# Substitutions at the interface of a nanobody and a Shewanella DUF3081 protein

A surface rich in carboxylates and small polar side chains is a difficult one to bind. It offers little hydrophobic area, and each polar group that gives up water needs a well-placed partner in return. The site considered here, a set of strands and adjoining loops on a DUF3081 family protein from Shewanella, poses this problem to a nanobody. None of the binders described has been made or assayed, and all structures and effects on binding are computed.

Target sequence: MKNEIDIQWVLRVVNKINAEGEKLDGGYKLNGLTVTSDLEGYNISIEDGRCSLHIGFHNVYDFDYPDASAIENFMARMRQVASSTAD

Starting nanobody: QVQLQESGGGLVQPGGSLRLSCAASGSTSRINRRGWYRQDPGKGRELVALIYRKGFIIYAGSVKGRFTISRDNAKNTVYLEMSSLKPEDTAVYYCNARSWSTGGDSEDFWGQGTQVTVSS

Here is the predicted structure of the unmutated complex.
Amino acid sequence: MKNEIDIQWVLRVVNKINAEGEKLDGGYKLNGLTVTSDLEGYNISIEDGRCSLHIGFHNVYDFDYPDASAIENFMARMRQVASSTAD
Amino acid sequence: QVQLQESGGGLVQPGGSLRLSCAASGSTSRINRRGWYRQDPGKGRELVALIYRKGFIIYAGSVKGRFTISRDNAKNTVYLEMSSLKPEDTAVYYCNARSWSTGGDSEDFWGQGTQVTVSS
């Protein structure tokens, strides 16, 4: 999974969370995913409580997770956001 | 089950500096994120700074370049070094820890807050 992370796809999910999510405590939340970013949008964190996907300058990323089931749950939440119908 | 204690608040003149500390105790092994928020009366909490387990840091735009978040893992303590303080930085500052759970959701723990007042 880490070696196959499509950053452009992830950024589309981030954009959807920012556009459709509920604003909470300095970030946006949708489908159990919270997006937090700095002012310029160069440093982005996406997290679901167990996993954190950090995207930094030059789209360098780091994925922090405790085990494989946490990754599977995180990716399922991401895919659900990506596939949802937005008006 | 996670207890957070802030310290270091106080009254300071514009342009001054303060260092806030947040010591964590209890069940700290699942903490994946620490941070600082602040709140004026009658408003929601505003993010100030976050530091993640692997060292990734996010600052609010209003404090970038003036505030520095750091940590001492041996003491389970997170710091907020504030410099070039302005009257608009006046607020109650709350430290935060976010903990993961086996159920897949996160849980946030909060300190009781420490007052920072910037005025002449």
């Amino acid at each position: 999974m880490k070696n196959e992370i499509d950053i452009q796809w992830v950024l589309r999910v981030v954009n959807k969370i920012n556009a459709e999510g509920e604003k909470l405590d300095g970030g946006y939340k949708l489908n159990g995913l919270t997006v937090t970013s700095d002012l310029e949008g160069y440093n982005i964190s996406i997290e679901d409580g167990r996993c954190s996907l950090h995207i930094g300058f030059h789209n360098v990323y780091d994925f922090d997770y405790p085990d494989a089931s946490a990754i599977e749950n995180f990716m399922a939440r991401m895919r659900q956001v990506a596939s949802s119908t937005a008006d | 089950q996670v207890q957070l204690q802030e310290s270091g608040g106080g009254l300071v003149q514009p342009g001054g500096s303060l260092r806030l500390s947040c010591a964590a105790s209890g069940s700290t092994s699942r903490i994946n994120r620490r941070g600082w928020y602040r709140q004026d009366p009658g408003k929601g909490r505003e993010l100030v700074a976050l530091i993640y387990r692997k060292g990734f840091i996010i600052y609010a735009g209003s404090v970038k370049g003036r505030f520095t978040i750091s940590r001492d893992n041996a003491k389970n303590t997170v710091y907020l070094e504030m410099s070039s303080l302005k009257p608009e930085d006046t607020a109650v500052y709350y430290c935060n820890a976010r903990s993961w759970s086996t159920g897949g959701d996160s849980e946030d723990f909060w300190g009781q807050g420490t007052q920072v007042t910037v005025s002449s």

Residues are numbered sequentially along each chain, without an antibody numbering scheme. Substitutions are always in the binder, and target residues are identified as such. Each variant is built from, and compared with, the best design so far, called the incumbent.

## CDR2 and CDR3 on the strands and loops

The first variant changes Lys54 to Asn and Ser106 to Ile. In CDR2, Lys54 lies against target Asp62 and Asp64 and forms a salt bridge with the former, while Ser106 in CDR3 rests on target Gly49. Against the target, the pair makes for a much worse predicted binder. No reliable complex emerges. Removing a positive charge beside these aspartates may be costly, but its effect cannot be separated from that of the isoleucine.

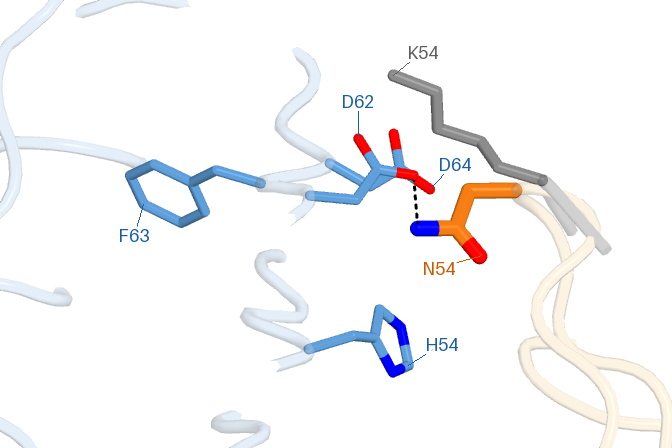
Lys54 to Asn near target Asp62 and Asp64, with the old side chain in gray, the new one in orange and target residues in blue. Throughout, dashed lines are the polar contacts of just the one model drawn; the text follows the consensus of the predictions, so the two can differ.

The next variant changes Tyr52 to Phe and Ser106 to Tyr. Tyr52 of CDR2 hydrogen-bonds to target Ser45 and Glu47 and lies against both, as well as target His54; Ser106 meets target Gly49. Carrying these substitutions, the binder is essentially unchanged in predicted binding and does not displace the incumbent. Phe52 loses the hydrogen bonds but stays against target Ser45 and His54, and Tyr106 still touches target Gly49. The ring at 52 may matter more than its hydroxyl, unless Tyr106 offsets a loss.

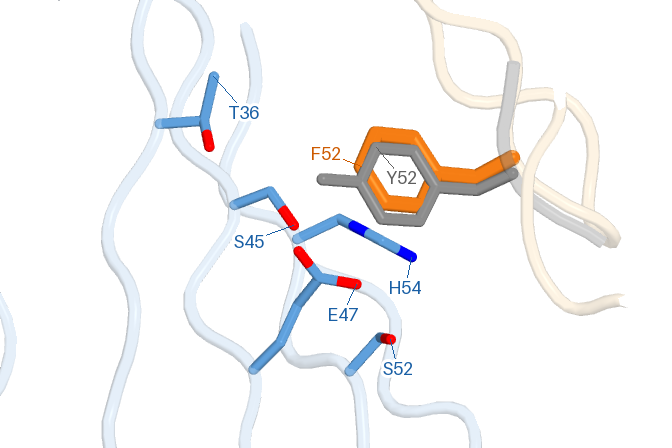
Tyr52 to Phe beside target Ser45, Glu47 and His54.

Within CDR3, Trp100 to Gln is paired with Gly104 to Asp. Trp100 rests on target Arg50 and Pro66, whereas Gly104 only grazes target Asp48, Gly49, Arg50 and Arg77. Grafting both onto the incumbent greatly loosens its modelled grip, and the binder cannot be placed with confidence. Glutamine lacks the broad face of an indole, and aspartate restricts a backbone that glycine leaves flexible. Either could be responsible.

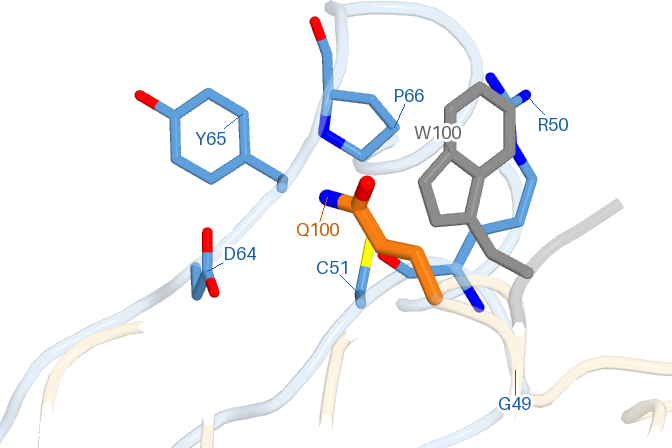
Trp100 to Gln near target Arg50 and Pro66, with the variant overlaid on the earlier design's pose.

Tyr52 to Trp and Ile58 to Pro both alter CDR2. Tyr52 sits over target Ser45, Glu47 and His54, and Ile58 covers target Thr36, Ser37 and Asp38. The variant shows far poorer predicted binding, with no dependable geometry. Proline removes a backbone NH and could distort this stretch of CDR2, while the larger ring at 52 may add strain.

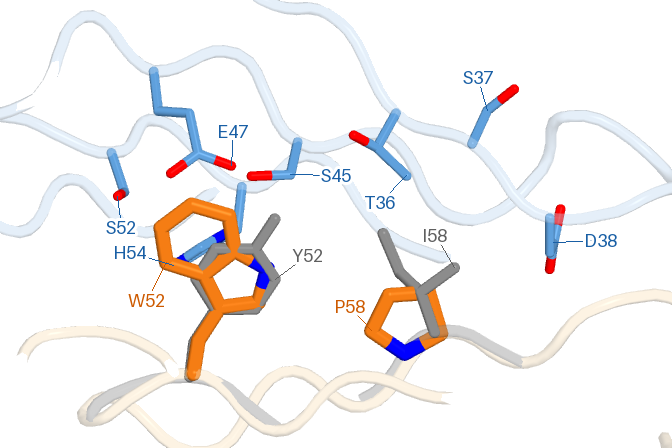
Tyr52 to Trp and Ile58 to Pro near target Thr36, Ser37, Ser45 and Glu47, overlaid on the earlier design's pose.

## CDR2 and the target loop at Gly49

Another variant changes Tyr59 to His and Ser106 to Leu. Tyr59 of CDR2 makes only glancing contact with target Asp38, and Ser106 lies on target Gly49. By the model's reckoning, this is a much stronger binder than the incumbent, and both substitutions are carried forward.

His59 remains peripheral, but Leu106 lies against target Gly49 and Arg50 and forms a main-chain hydrogen bond with that glycine. Elsewhere, Asn32 gains a hydrogen bond to target Ser52, and Trp100 bonds to the backbone of target Arg50 and reaches target Asp64. Binder Tyr37, Leu50 and Lys54 lose contact with target Asp25, Thr36 and Asp64, respectively. The contacts suggest that leucine helps seat CDR3 on the target loop, although a contribution from His59 cannot be excluded.

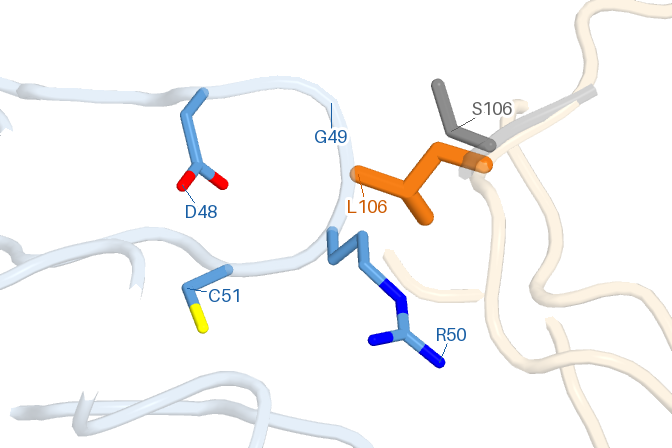
Ser106 to Leu beside target Gly49 and Arg50, with the old binder overlaid on the new pose.

Tyr52 to Trp is now combined with Leu106 to Ile, altering the ring that hydrogen-bonds to target Ser45 and Glu47 and the side chain against target Gly49 and Arg50. The result is a worse predicted binder. Trp52 keeps the bond to target Glu47 but not to Ser45, and Ile106 touches target Gly49 without the main-chain bond. Gly103 and Gly104 also lose backbone hydrogen bonds to target Arg50, and Asp105 loses its salt bridge to the same arginine. Branching close to the backbone at 106 may unsettle CDR3, though the tryptophan could share the cost.

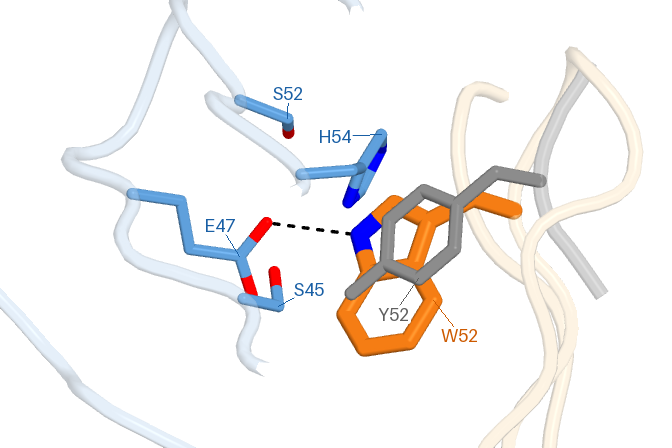
Tyr52 to Trp beside target Ser45, Glu47 and His54.

## Residues facing target Glu47 and Asp62

Arg33 to Gly in CDR1 and Arg98 to Glu in CDR3 replace residues that each form a salt bridge with target Glu47. With both substitutions, predicted binding is severely impaired relative to the incumbent, and no credible complex is found. The likely reason is electrostatic: the target carboxylate loses its positive partners and is presented with another negative charge.

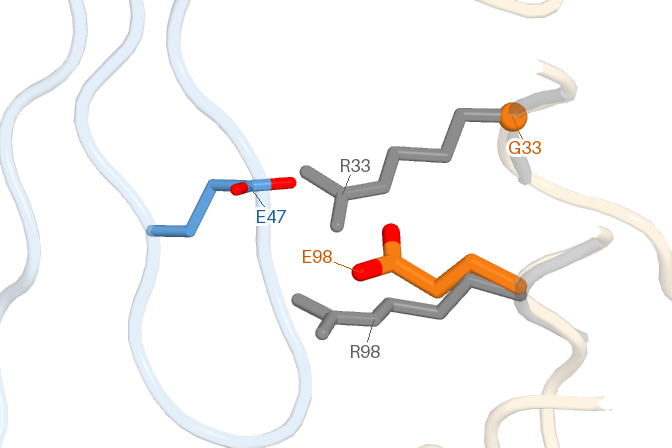
Arg33 to Gly and Arg98 to Glu near target Glu47, overlaid on the earlier design's pose.

The following variant changes Asn32 to Tyr and Lys54 to His. Asn32 of CDR1 hydrogen-bonds to target Ser52, and Lys54 pairs with target Asp62. Grafting these onto the incumbent sharply weakens its computed hold, leaving the binding mode uncertain. Tyrosine may be too large for the asparagine's place, and histidine is mostly uncharged at neutral pH, but this variant alone cannot distinguish the two effects.

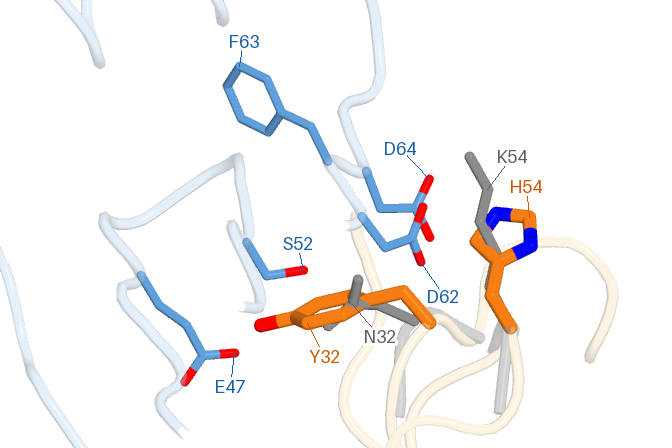
Asn32 to Tyr and Lys54 to His near target Ser52 and Asp62, overlaid on the earlier design's pose.

Phe56 to Asp is paired with Gly104 to Phe. In CDR2, Phe56 lies across target Asn43, Ile44, His54 and Ile55, while the backbone of Gly104 bonds to target Arg50. The variant shows much poorer modelled binding and has no well-defined placement. Asp56 could be repelled by nearby target Asp62, and a phenyl ring at 104 may disturb the shape of CDR3.

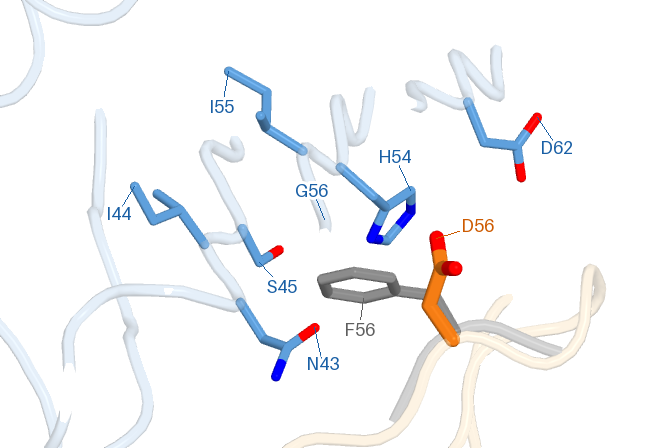
Phe56 to Asp near target Asn43, His54 and Asp62, overlaid on the earlier design's pose.

## Target Arg50 and the neighboring strands

Asp105 to Ser and Leu106 to Tyr alter adjacent CDR3 residues, the first salt-bridged to target Arg50 and the second set against target Gly49 and Arg50. The model rates this variant a far weaker binder than the incumbent. Ser105 merely brushes target Gly49, Tyr106 touches it without the main-chain bond, and Gly103 and Gly104 release target Arg50. Tyr106 appeared tolerable in place of serine, so the decline probably reflects what is given up here: the charge at 105, the fit of leucine, or both.

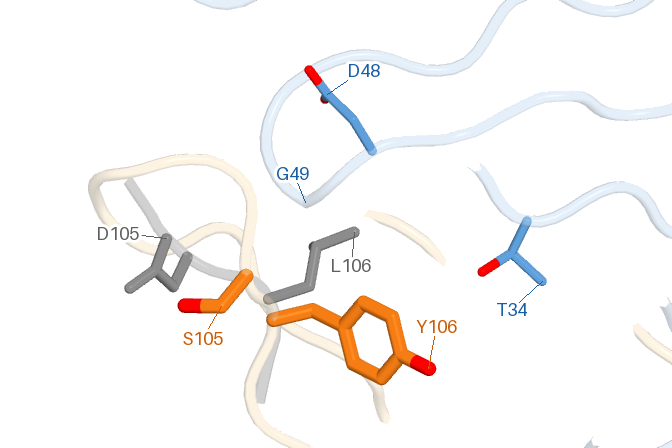
Asp105 to Ser and Leu106 to Tyr near target Asp48 and Gly49, with the old binder overlaid on the new pose.

The next substitutions are Ile58 to Val and Asp105 to Glu. Ile58 now spans target Thr36, Ser37, Asn43 and Ser45, and Asp105 pairs with target Arg50. Together they make for a worse predicted binder. Val58 retains only target Ser37. Glu105 keeps the salt bridge, but the backbone of Gly104 loses its bond to target Arg50. Both changes are conservative, which suggests that side-chain length matters at one or both positions.

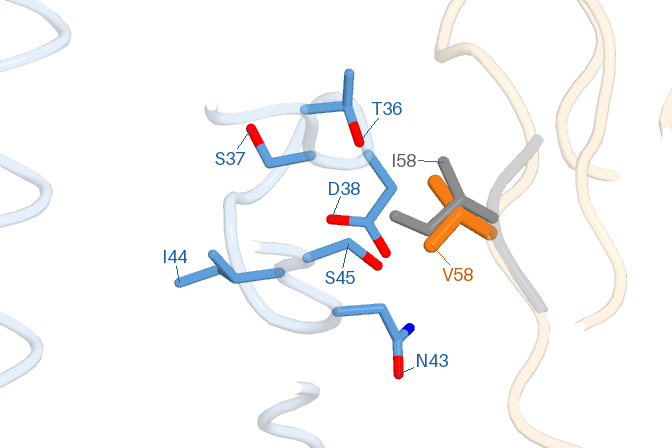
Ile58 to Val near target Thr36, Ser37, Asn43 and Ser45.

Lys54 to His is next joined by Leu106 to Ala, replacing the salt bridge partner of target Asp62 and the leucine against target Gly49 and Arg50. Carrying the pair, the binder is about level with the incumbent in predicted binding, and neither change is retained. His54 of the binder hydrogen-bonds to target Asp62 and touches target Asp64. Ala106 keeps the main-chain bond to target Gly49, although Asn32 and Gly104 lose their hydrogen bonds. That main-chain bond may therefore matter more than bulk at 106. The tolerance of histidine also casts suspicion on Tyr32 in the earlier pairing.

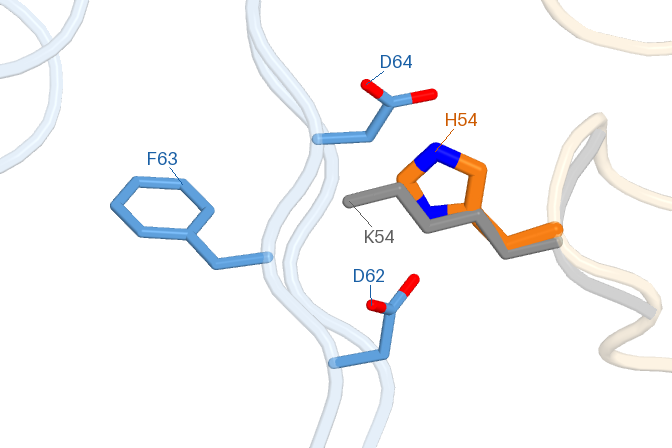
Lys54 to His beside target Asp62, Phe63 and Asp64.

## The strand face around target His54 and the CDR3 loop

A further variant changes Phe56 to Asn and Gly103 to Thr. Phe56 covers target Asn43, Ile44, His54 and Ile55, and the Gly103 backbone bonds to target Arg50. Grafting both onto the incumbent improves its predicted grip, and this variant becomes the new incumbent.

Asn56 stays against target His54 and gains a hydrogen bond to target Asp62. Lys54 loses its salt bridge to that aspartate but regains contact with target Asp64. Thr103 only skims target Arg50, and Gly104 loses its bond there too. A neutral amide can donate to a carboxylate where Asp56 would be repelled, which makes Asn56 the more plausible source of the gain, though it is not tested alone.

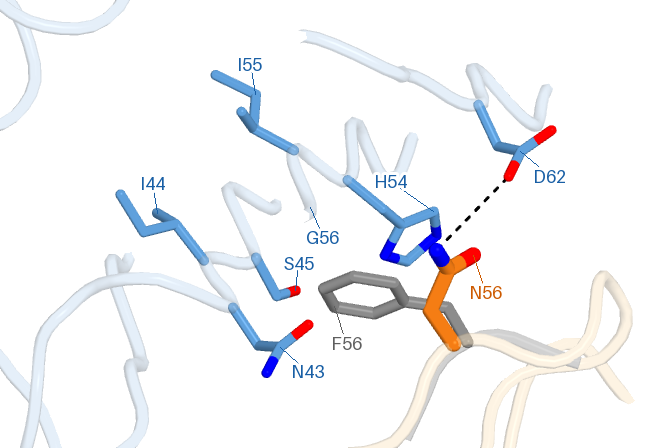
Phe56 to Asn near target Asn43, His54 and Asp62.

Ile58 to Val is then combined with Asp105 to Gly. Ile58 lies across target Thr36, Ser37, Asn43, Ile44 and Ser45, and Asp105 still pairs with target Arg50. The variant shows far poorer predicted binding, and its position on the target is unresolved. Reduced coverage of the strands and loss of the salt bridge probably weaken separate parts of the interface at once.

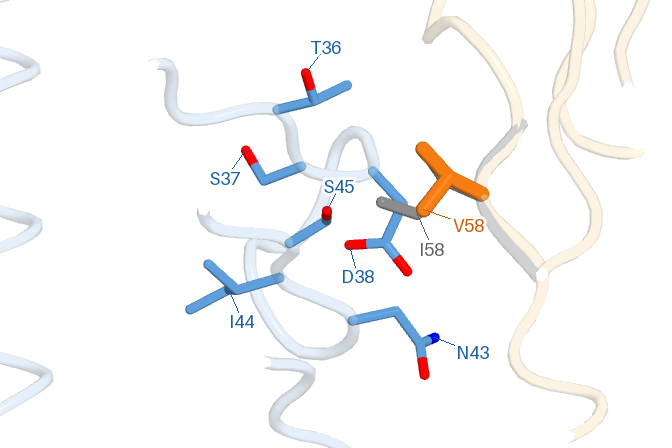
Ile58 to Val near target Thr36, Ser37, Ile44 and Ser45, overlaid on the earlier design's pose.

Asn56 to Gln accompanies Gly104 to Tyr. Asn56 contacts target His54 and Asp62, while Gly104 sits at the fringe of target Gly49, Arg50 and Pro66. By the model's reckoning, the variant is a much weaker binder than the incumbent. Yet Gln56 preserves the asparagine's contacts, and Tyr104 reaches target Arg50, Asn73 and Arg77, hydrogen-bonding to Asn73. Asn32 loses target Ser52, and Ile58 trades target Ile44 and Ser45 for Asp38. The binder may have shifted unfavorably, but the contacts do not fully explain so large a decline.

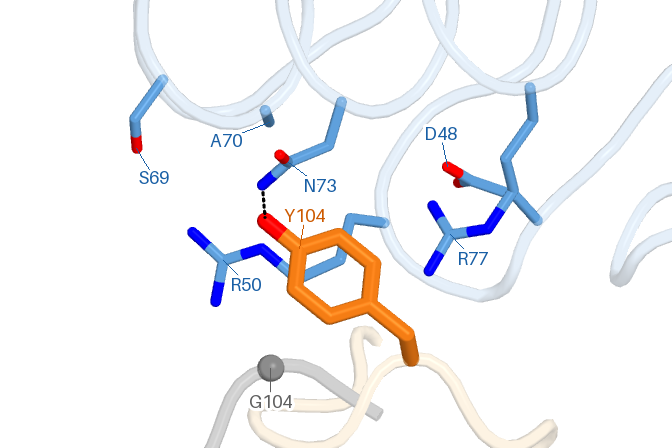
Gly104 to Tyr near target Arg50, Asn73 and Arg77, with the old binder overlaid on the new pose.

Another variant changes Tyr52 to Leu and Gly104 to Trp. Tyr52 lies on target Ser45, Glu47, Ser52 and His54, bonding to the first two, and Gly104 has only marginal contacts around target Arg50. The pair makes for a far worse predicted binder, without a trustworthy pose. Leucine offers neither a flat ring nor a hydroxyl. Every replacement of Gly104 has also accompanied a large decline, suggesting that the loop needs glycine, although each came with another substitution.

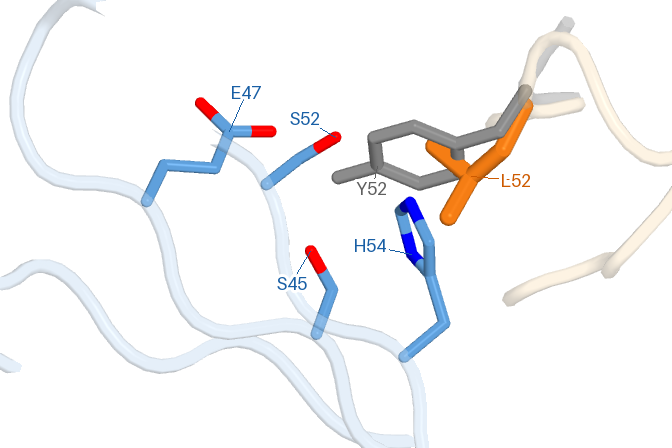
Tyr52 to Leu near target Ser45, Glu47, Ser52 and His54, overlaid on the earlier design's pose.

Asn56 to Thr is paired with His59 to Tyr, which restores the starting residue at 59. Asn56 touches target His54 and bonds to target Asp62, whereas His59 is only loosely in contact with target Asp38 and Leu39. With these changes, predicted binding is greatly impaired and no convincing complex forms in the model. Threonine may be too short to reach the aspartate, or His59 may matter in a way its sparse contacts do not reveal.

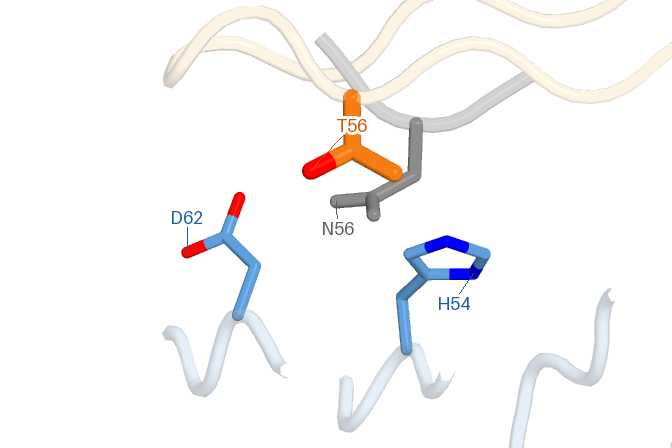
Asn56 to Thr near target His54 and Asp62.

## Target Glu47 and the loops at Arg50 and Pro66

Arg33 to Tyr is combined with Leu106 to Ile. Arg33 lies against target Glu47 in a salt bridge, and Leu106 contacts target Gly49 and Arg50. Grafting the pair onto the incumbent greatly loosens its predicted grip, and the orientation of the binder becomes uncertain. Tyrosine cannot supply the lost charge, and isoleucine may again disrupt the main-chain pairing with target Gly49.

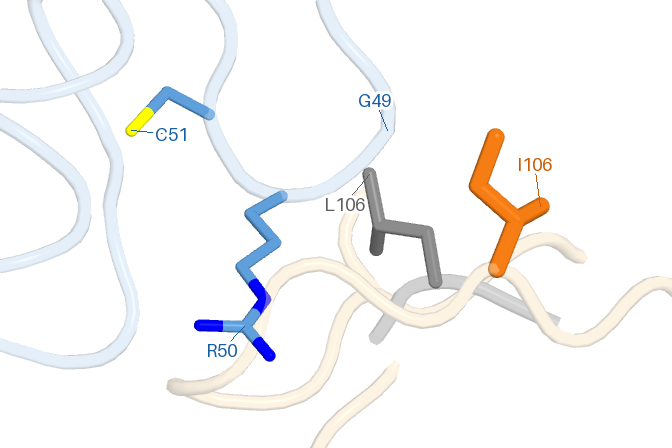
Leu106 to Ile near target Gly49 and Arg50, overlaid on the earlier design's pose.

Trp100 to Pro and Leu106 to Ala both fall in CDR3. Trp100 bonds to the backbone of target Arg50 and lies against target Asp64, Tyr65 and Pro66, while Leu106 bonds through its main chain to target Gly49. The variant shows much poorer computed binding. Pro100 touches only target Arg50, and Ala106 meets target Gly49 without the hydrogen bond. Asn32 loses target Ser52, Ile58 loses target Ile44, and the Asp105 salt bridge disappears. Because Ala106 was tolerated in another pairing, replacing the indole with proline is the likelier cause.

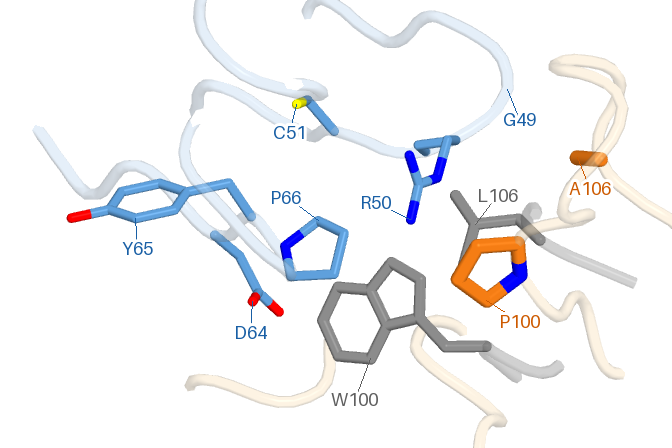
Trp100 to Pro and Leu106 to Ala near target Gly49, Arg50, Tyr65 and Pro66.

## The complete interface

The best design overall differs from the start by Phe56 to Asn, Tyr59 to His, Gly103 to Thr and Ser106 to Leu. It is predicted to bind far better than the starting nanobody, and its interface is modelled with confidence.

Final nanobody: QVQLQESGGGLVQPGGSLRLSCAASGSTSRINRRGWYRQDPGKGRELVALIYRKGNIIHAGSVKGRFTISRDNAKNTVYLEMSSLKPEDTAVYYCNARSWSTTGDLEDFWGQGTQVTVSS

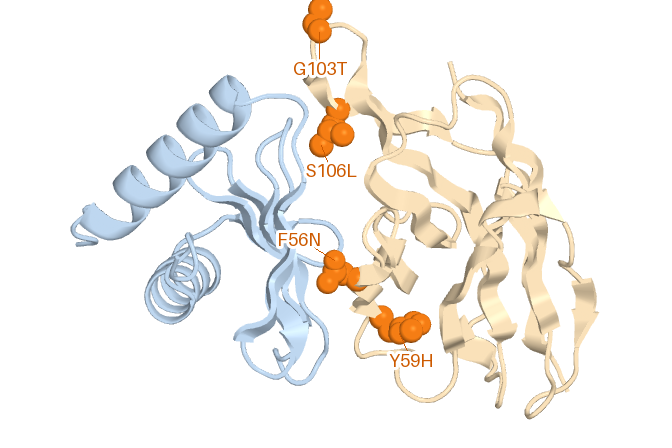
The whole final complex, with the target in pale blue, the binder in pale orange and side chains that differ from the start as orange spheres.

Because every variant carries paired substitutions, preferences at single positions remain inferences. The predictions favor charge complementarity, with binder Arg33 and Arg98 at target Glu47 and binder Asp105 at target Arg50. Arg53 and Lys64 form further salt bridges to target Asp64 and Glu40, but are never varied. Around target Asp62, the favored side chains are hydrogen-bond donors: asparagine at 56, and lysine or possibly histidine at 54. Asn32 supplies a small polar partner for target Ser52.

On the strands, the predictions favor a tyrosine or phenylalanine ring at binder position 52 and the full length of Ile58. In CDR3, they favor Trp100 against target Asp64, Tyr65 and Pro66, glycine at 104, and leucine at 106 with its main chain bonded to target Gly49. His59 and Thr103 accompany the predicted gains without a clear role in the contacts.

The modelled results argue against acidic residues facing the target's carboxylates, removal of the charge at 33 or 105, proline at 58 or 100, isoleucine at 106, and bulky rings at 32 or 104. Added contacts do not by themselves improve predicted binding, and the favored designs preserve the polar pairings that hold CDR2 on the strands and CDR3 on the loop at target Gly49 and Arg50.